# Tuning a nanobody against an Acidobacteriota OB domain

The target is an OB domain-containing protein from an unclassified member of the Acidobacteriota, and the sequence here may be just one domain of it. The binding site lies mostly on beta strands, with some adjoining loop residues, and mixes hydrophobic side chains with a few charged ones.

Target sequence: MADDPIRGTRALAFLLMVTGILASASCYRLTATSIGSIVKDASRYNGETVTVWGTVKERIDLPQLKCYVLDDGTGTIAVSTTGPLPTVGEKVHTRGRVEQAFAIGSRKIVGVIEPPRPKPTPMRRPPHGAIPPN

Starting nanobody (VHH, 116 residues): EVQLQASGGGLVQAGGSLRLSCAASRSLSSIFVTGWYRQAPGKQRELVASITGDGDTDYPDSVKGRFAISRDNAENTVYLQMNSLKPEDTAVYYCNTAIFFGYNFWGQGTQVTVSS

Co-folded model of the target and the binder:
């Protein structure tokens, strides 16, 4: 009796791929600060840089304000950005500074500011015979 | 730009009720916090109700149990139900919606007068 090497190889490759994906998601969770912790204790986090990992629930594109809402299952928070807004439903791992911008009664309004994204370098044709540096 | 239109004020006798409306020019997402404020002559403006995008409400003790804030997302409108009104509730009432970093938008005021 011969084992089916194609079936075994596909099962092993699939298991390794699934394991790799799960390990990557676990690393993101280990490096992220819970959104619930930030919003519940906004004064402690105000001014600090945090990493958050969550699902995009909303996009807000106003002339003065470009932000998206992340939900990590423990809370929701607005993330201000100067770059393109992510798609609703997308998983986002982002880093930024916590700001407590306003208070309404006993409730503090807090968000995360992403740093400005670097401008793209204009594309240039390489000189004759030159290979561009990486 | 968010524009807010407050309405529903008027003259009412003590013990009566009024319902104020704050209509927004766009859908208010979960990160907007909407508040009703009032300012009586000679007094500082004070918050009387707030509601978060997910429906959490808060009130100062002076109106707790008498005022109720609610949201209708389909109509982009936030309401303030005011019951058991007292003469000291007489004020101009304003609505405000806010998002972080100090972005906030004010409506025009609506006068509420409670007579004895």
């Amino acid at each position: 009796m011969a084992d089916d090497p194609i079936r075994g190889t596909r099962a092993l490759a699939f298991l390794l791929m699934v394991t790799g994906i799960l390990a990557s998601a676990s690393c993101y969770r280990l490096t992220a600060t819970s959104i619930g912790s930030i919003v519940k204790d906004a004064s402690r986090y105000n001014g600090e840089t945090v990493t958050v990992w969550g699902t995009v629930k909303e996009r807000i594109d106003l002339p003065q304000l470009k932000c998206y809402v992340l939900d990590d299952g423990t809370g929701t928070i607005a993330v201000s950005t100067t770059g393109p807004l992510p798609t609703v439903g997308e998983k986002v791992h982002t880093r930024g500074r916590v700001e407590q911008a306003f208070a309404i009664g006993s409730r503090k309004i807090v968000g995360v500011i992403e740093p400005p994204r670097p401008k793209p370098t204009p594309m240039r044709r390489p000189p004759h015979g030159a290979i561009p540096p990486n | 730009e968010v524009q807010l239109q407050a309405s529903g004020g008027g003259l009412v006798q003590a013990g009566g009720s009024l319902r104020l409306s704050c209509a927004a020019s766009r859908s208010l997402s979960s990160i907007f916090v909407t508040g009703w404020y009032r300012q009586a002559p000679g007094k500082q403006r004070e918050l009387v109700a707030s509601i978060t995008g997910d429906g959490d409400t808060d009130y100062p003790d002076s109106v707790k149990g008498r005022f109720a804030i609610s949201r209708d997302n389909a109509e982009n409108t936030v309401y303030l139900q005011m019951n058991s009104l007292k003469p000291e509730d007489t004020a101009v009432y304003y609505c405000n919606t806010a998002i972080f970093f100090g972005y906030n938008f004010w409506g025009q005021g609506t006068q509420v007068t409670v007579s004895s």

Numbering runs sequentially along each chain and follows no antibody scheme. All structures and binding effects here are computer predictions, with nothing measured. Each mutant is built on and compared with the best design so far, which I call the template.

At the start, the binder's CDR1 lies against target Ile60, its CDR2 meets target Arg107, and its CDR3 stretches from target Gln64 across to Ile113.

## I99L

When I99L is introduced into the starting design, predicted binding holds steady. This CDR3 residue rests against target Leu65 as either isoleucine or leucine, so the position of the branch seems to matter little. The template keeps Ile99.

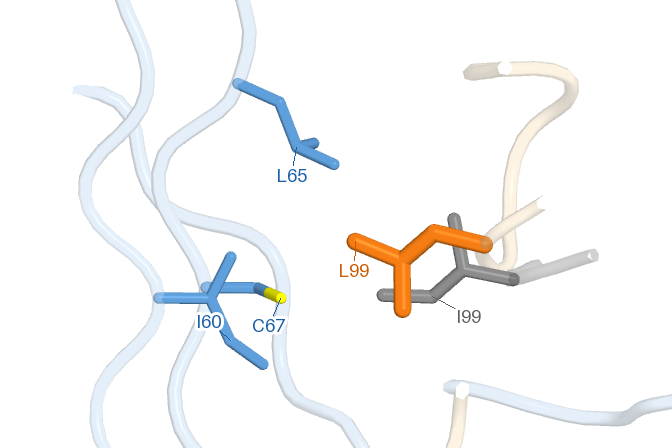
I99L beside target Ile60, Leu65 and Cys67, with the old side chain gray, the new one orange and target residues blue. Dashes in these pictures mark polar contacts in a single prediction; the text goes by what most predictions agree on, which may be fewer bonds.

## F100P

The predicted outcome of F100P is an improvement. In CDR3, Phe100 covers target Ala78, Ser80, Val110 and Gly111, whereas the smaller proline meets Ala78 and Ile109. Next door, the binder's Phe101 picks up target Ala78 and Gly111 while leaving Ala101. My reading is that proline stiffens the loop in a useful shape and makes room for its neighbor. Pro100 joins the template.

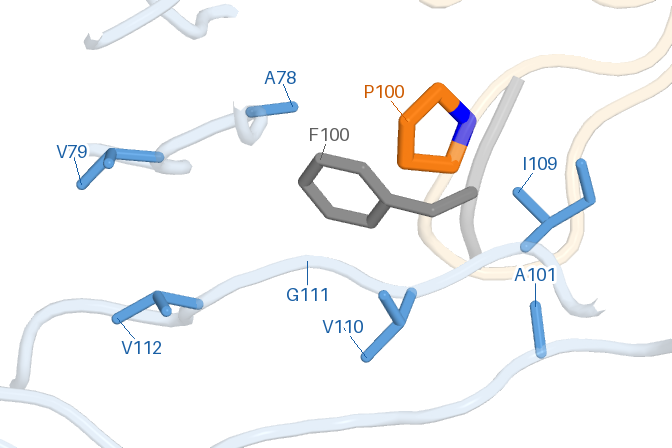
F100P near target Ala78, Ile109, Val110 and Gly111.

## I31F

Predicted affinity after I31F is reduced. Both side chains at this CDR1 position touch target Ile60, Val69 and Ala78, but the adjacent binder residue, Ser30, loses its side-chain and backbone hydrogen bonds to target Glu58. The larger ring probably displaces the loop without finding any new partner. Ile31 stays.

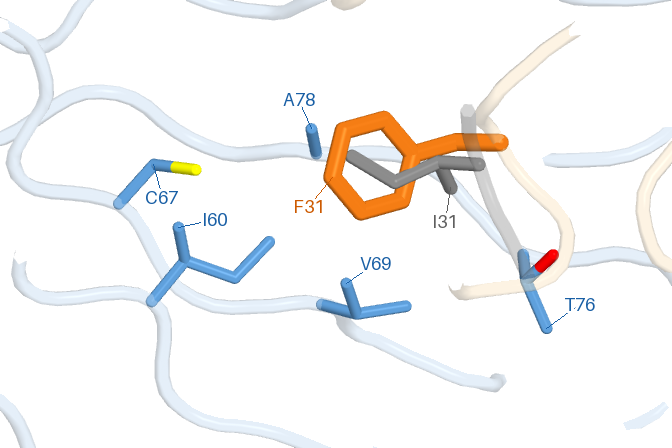
I31F among target Ile60, Val69 and Ala78.

## R26F

With R26F in the template, modelled binding improves. This CDR1 residue only grazes target Leu62 before and after, so its own contacts explain little. Elsewhere, the binder's Ser29 gains target Ile60, its Phe101 gains Glu99, and its Phe105 gains Leu62. An uncharged ring may suit this hydrophobic edge better and help both loops settle. Phe26 is carried forward.

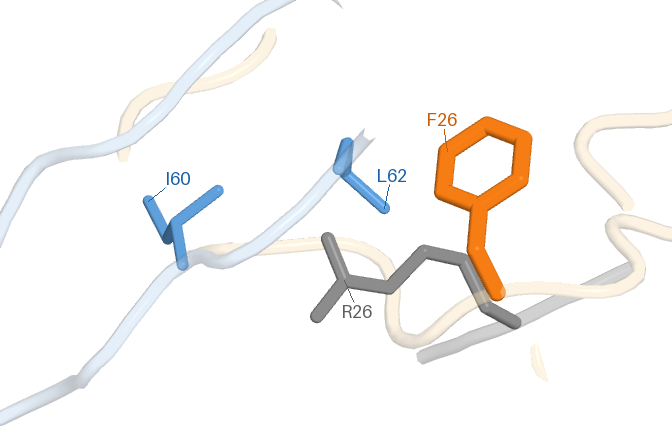
R26F beside target Ile60 and Leu62.

## S50R and N104Q

The computed result of pairing S50R with N104Q is a loss. In CDR2, Ser50 hydrogen-bonds to target Arg107, while Arg50 leans on target Ile104 instead. The binder's Asp56 loses its backbone hydrogen bond to Arg107, and its framework Leu47 loses Ile104, although its Asp54 gains a salt bridge to Arg107. In CDR3, Asn104 brushes target Ala103 and glutamine finds no lasting partner.

A long, positive side chain beside the target's arginine is a plausible problem, but this mutant cannot separate the two mutations. Neither is kept.

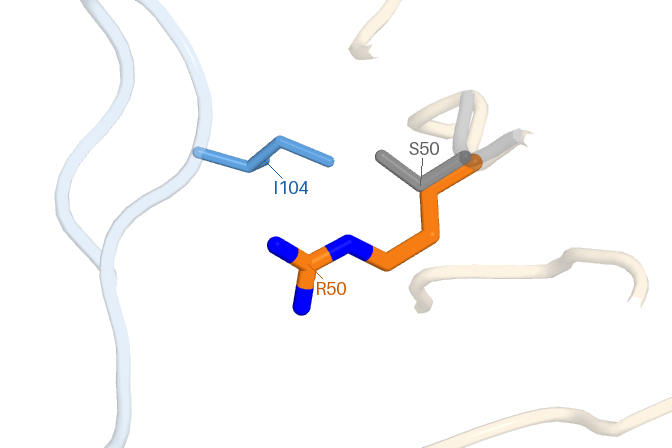
S50R near target Ile104, with the old binder laid onto the new pose.

## T52S

Expected affinity after T52S is unchanged. Thr52 in CDR2 lies against target Arg107, and serine, lacking the methyl group, only just reaches it. That contact apparently contributes little. The template retains threonine.

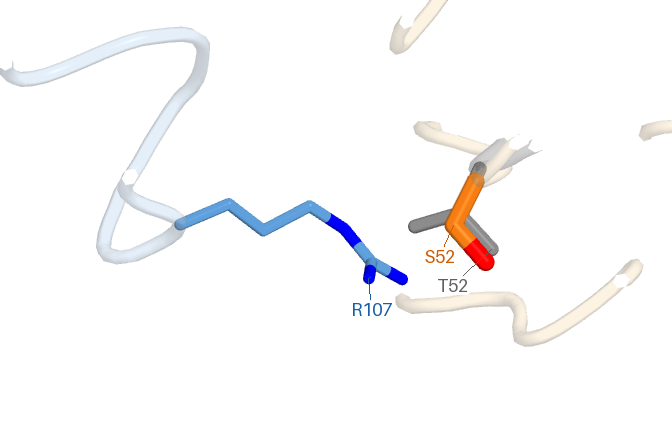
T52S next to target Arg107.

## I99N and Y103F

When I99N and Y103F go into CDR3 together, predicted binding declines. Asn99 still meets target Leu65, and Phe103 still meets target Gln64. The loop's other contacts shift, though: Pro100 trades target Ala78 for Val110, and Phe105 leaves target Gln64. A polar amide is a poor match for a leucine surface, which makes Asn99 my suspect, though the pair alone cannot establish that. Both mutations are dropped.

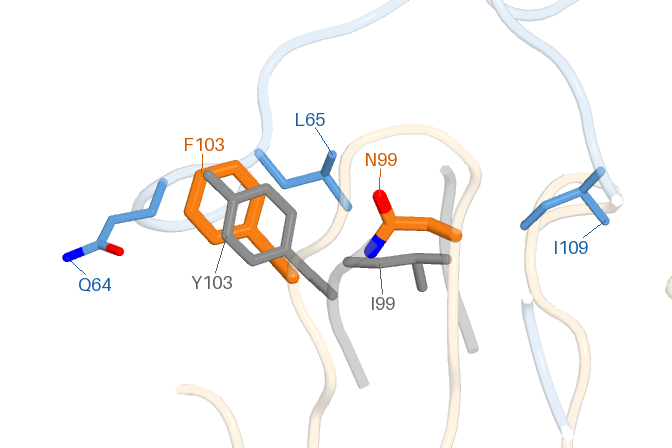
I99N and Y103F near target Gln64, Leu65 and Ile109.

## G35V and P100S

The predicted outcome of G35V with P100S is a large loss. In CDR1, Val35 makes fuller contact with target Ile104 than glycine does, but the binder's Ala98 loses both Ile104 and Ala103 of the target. In CDR3, Pro100 by now touches target Leu65, Ala78 and Ile109; serine keeps only Ile109 and adds Val110. Crowding by valine, a looser loop without proline, or both could be responsible. The template stays as it is.

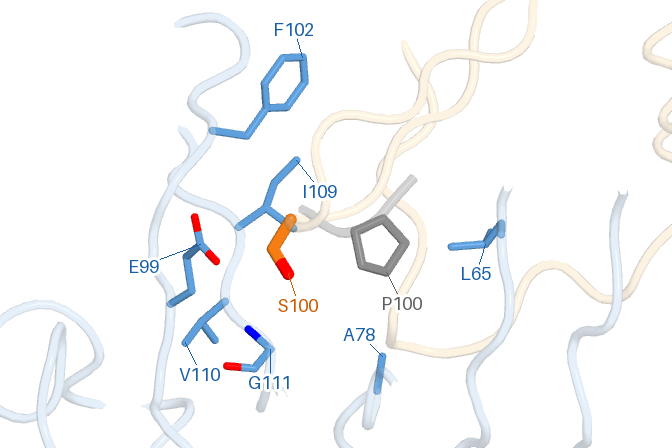
P100S near target Leu65, Ala78, Ile109 and Val110.

## S50E

Modelled affinity after S50E is reduced. Glutamate replaces serine's hydrogen bond to target Arg107 with a salt bridge. However, the binder's Val33 and Leu47 lose target Ile104, and its Asp56 loses the backbone hydrogen bond to Arg107. New contacts to Ile104 from binder Tyr37 and Trp106 apparently do not compensate.

Both arginine and glutamate disturb the contacts of Leu47 and Asp56, which suggests that position 50 needs a small residue more than any particular charge. Ser50 remains.

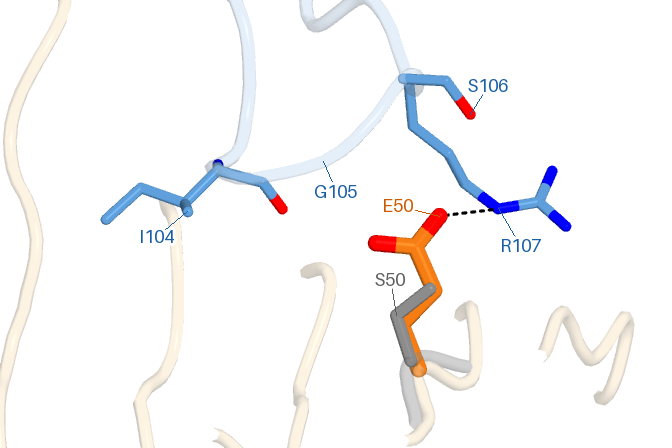
S50E beside target Ile104, Gly105, Ser106 and Arg107.

## A98I

Introducing A98I weakens predicted binding. Ala98 in CDR3 sits against target Ala103 and Ile104, while isoleucine reaches Phe102, Ile104 and Ile109. Further along the loop, Phe101 loses target Glu99 and Phe105 loses target Leu62. The extra bulk may shift how CDR3 sits, outweighing the added hydrophobic contact. Alanine is retained.

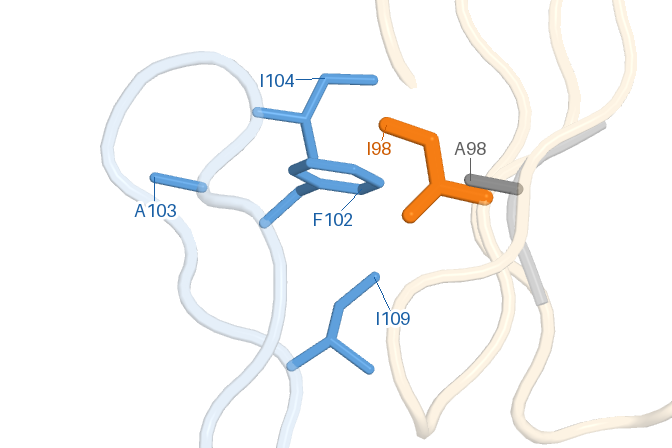
A98I among target Phe102, Ala103, Ile104 and Ile109.

## N104I

For predicted engagement of the target, N104I brings no real change. Asparagine and isoleucine both merely skim target Ala103, so a hydrophobic side chain at this CDR3 position has little to bury. The template keeps Asn104.

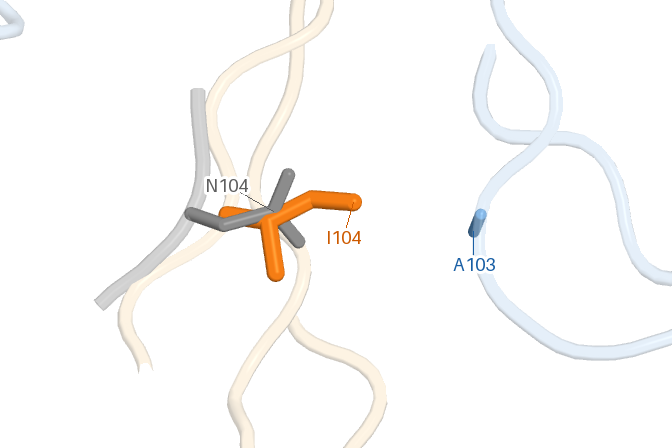
N104I near target Ala103.

## I99W

Computed affinity after I99W is about the same. Tryptophan keeps the CDR3 contact with target Leu65 and extends to Leu62, while the binder's Phe105 loses Leu62 and its Phe101 loses target Glu99. This looks like an even trade, at a position with room for a large hydrophobic residue. The mutation is not adopted.

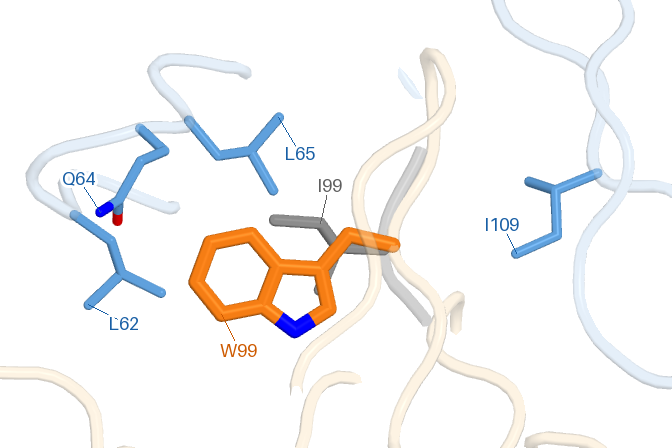
I99W near target Leu62, Gln64 and Leu65.

## F105H

When F105H is introduced, modelled binding declines. Phe105, late in CDR3, lies against target Leu62 and Gln64, but histidine holds no consistent contact with the target. Its smaller, more polar ring is presumably a poorer cover for that surface. Phe105 stays.

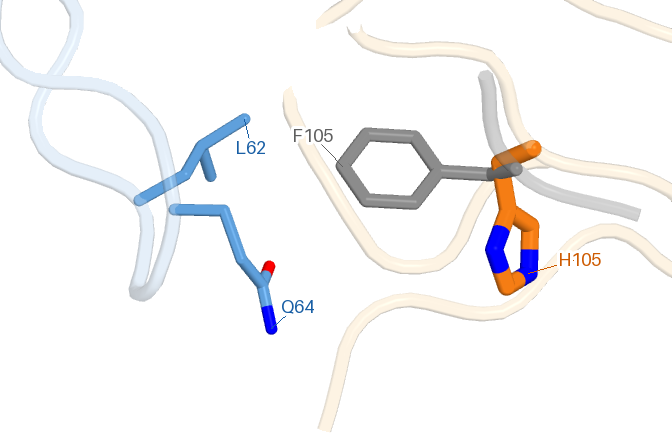
F105H beside target Leu62 and Gln64.

## Y103F

The predicted outcome of Y103F by itself is no change. Either ring at this CDR3 position rests on target Gln64, so the hydroxyl seems dispensable. This also points to Asn99 as the likely cause of the decline with I99N and Y103F, which were tried on this same template. Tyr103 remains in place.

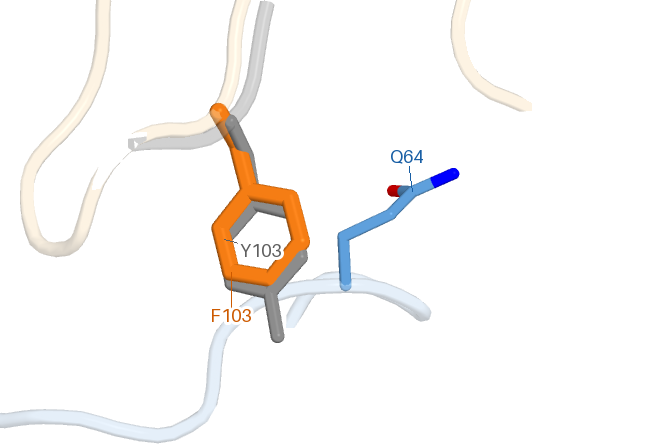
Y103F against target Gln64.

## P100V

Predicted affinity after P100V is sharply reduced. Valine keeps target Ile109 but loses Leu65 and Ala78, and the binder's Phe105 comes away from target Leu62 and Gln64. Valine is hydrophobic and close to proline in size, so those properties alone are evidently not enough. Taken with the phenylalanine and serine versions, this suggests that proline's ring and constrained backbone organize CDR3. Pro100 is kept.

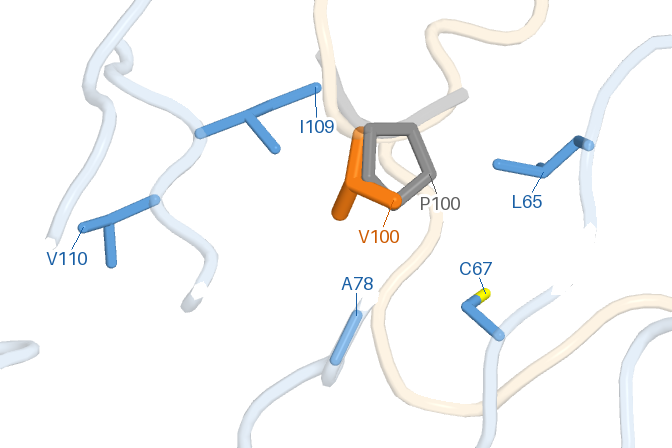
P100V near target Leu65, Ala78 and Ile109.

## I99L and Y103L

When I99L and Y103L are introduced together, predicted binding improves. Leu99 holds target Leu65 just as isoleucine does. Leu103 keeps target Gln64 and also reaches Leu65, which tyrosine does not in this template, although the binder's Phe105 gives up target Leu62.

The two CDR3 leucines plausibly form a snug hydrophobic cluster with Leu65. I99L alone is neutral on the starting design, but Y103L is never tried alone, so the credit belongs to the pair. Both enter the template.

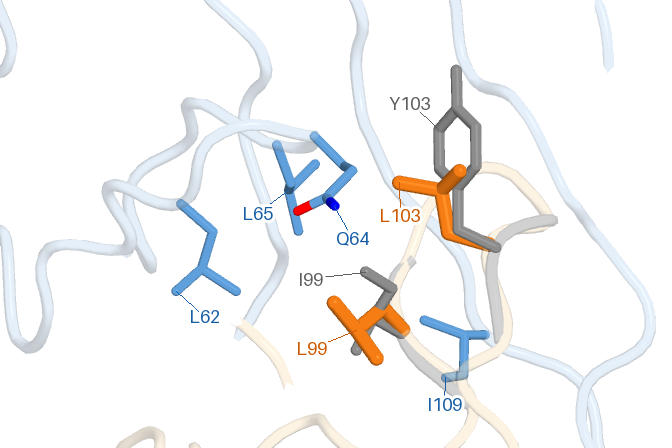
I99L and Y103L around target Leu62, Gln64 and Leu65.

## N104S

The modelled outcome of N104S is essentially no change. Asparagine's faint contact with target Ala103 disappears with serine, and the binder's Val33 also loses Ala103. As with isoleucine, the side chain at this CDR3 position seems to matter little. Asn104 stays.

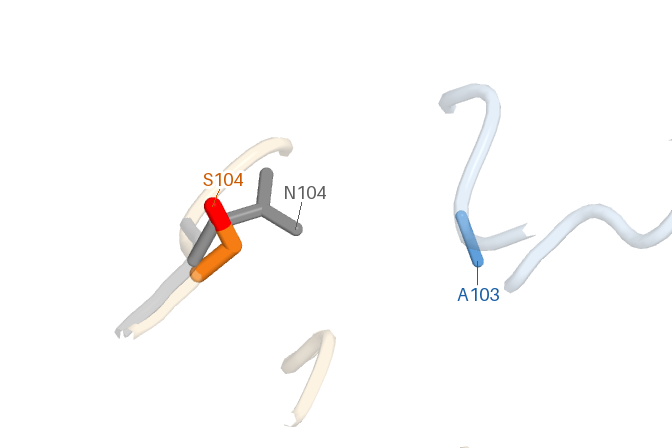
N104S near target Ala103.

## T52S again

Predicted affinity after T52S on the updated template is unchanged. Serine once more loosens the CDR2 contact with target Arg107 at no apparent cost, so the tolerance holds in both backgrounds. Thr52 is retained.

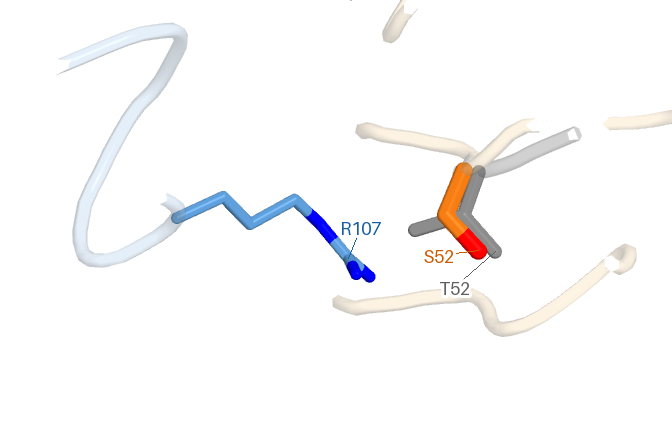
T52S beside target Arg107.

## The resulting design

The best design carries R26F, I99L, F100P and Y103L. It is predicted to bind far better than the starting nanobody, and its interface is modelled with confidence.

Final sequence: EVQLQASGGGLVQAGGSLRLSCAASFSLSSIFVTGWYRQAPGKQRELVASITGDGDTDYPDSVKGRFAISRDNAENTVYLQMNSLKPEDTAVYYCNTALPFGLNFWGQGTQVTVSS

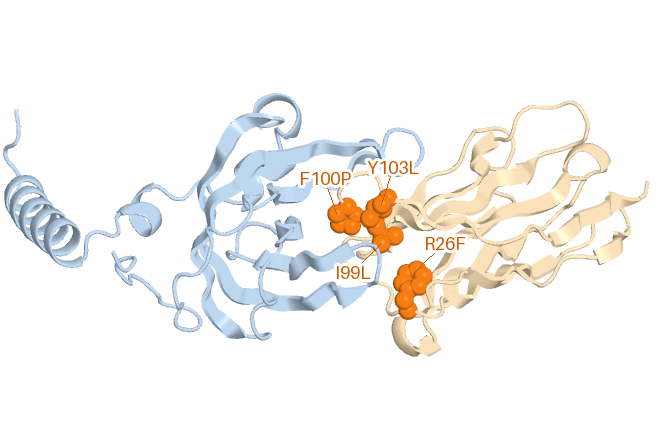
The whole final complex, with the target pale blue, the binder pale orange and side chains that differ from the start as orange spheres.

## What this target wants from a binder

The predictions favor a well-shaped, hydrophobic CDR3. Proline is the preferred residue at binder position 100, over target Ala78 and Ile109. Beside it, Phe101 spreads across the strands, touching target Leu65, Ala78, Ser80, Glu99 and Gly111 through Ile113, though it is never itself mutated. Around target Gln64 and Leu65, the models favor leucines at binder positions 99 and 103, with phenylalanine at 105.

In CDR1, the preference is for phenylalanine at 26 near target Leu62, and for isoleucine at 31, which leaves Ser30 able to hydrogen-bond to target Glu58. In CDR2, a small Ser50 and the salt-bridging Asp56 hold target Arg107. The binder's Val33, Leu47 and Ala98 cover target Ile104. Binder positions 52 and 104 look comparatively forgiving.

The predictions argue against extra bulk at binder positions 31 and 98, long charged residues at 50, histidine at 105, probably a polar residue at 99, and especially the loss of Pro100. A new salt bridge or a larger hydrophobic side chain is not automatically a gain here, so check what each mutation does to the contacts around it.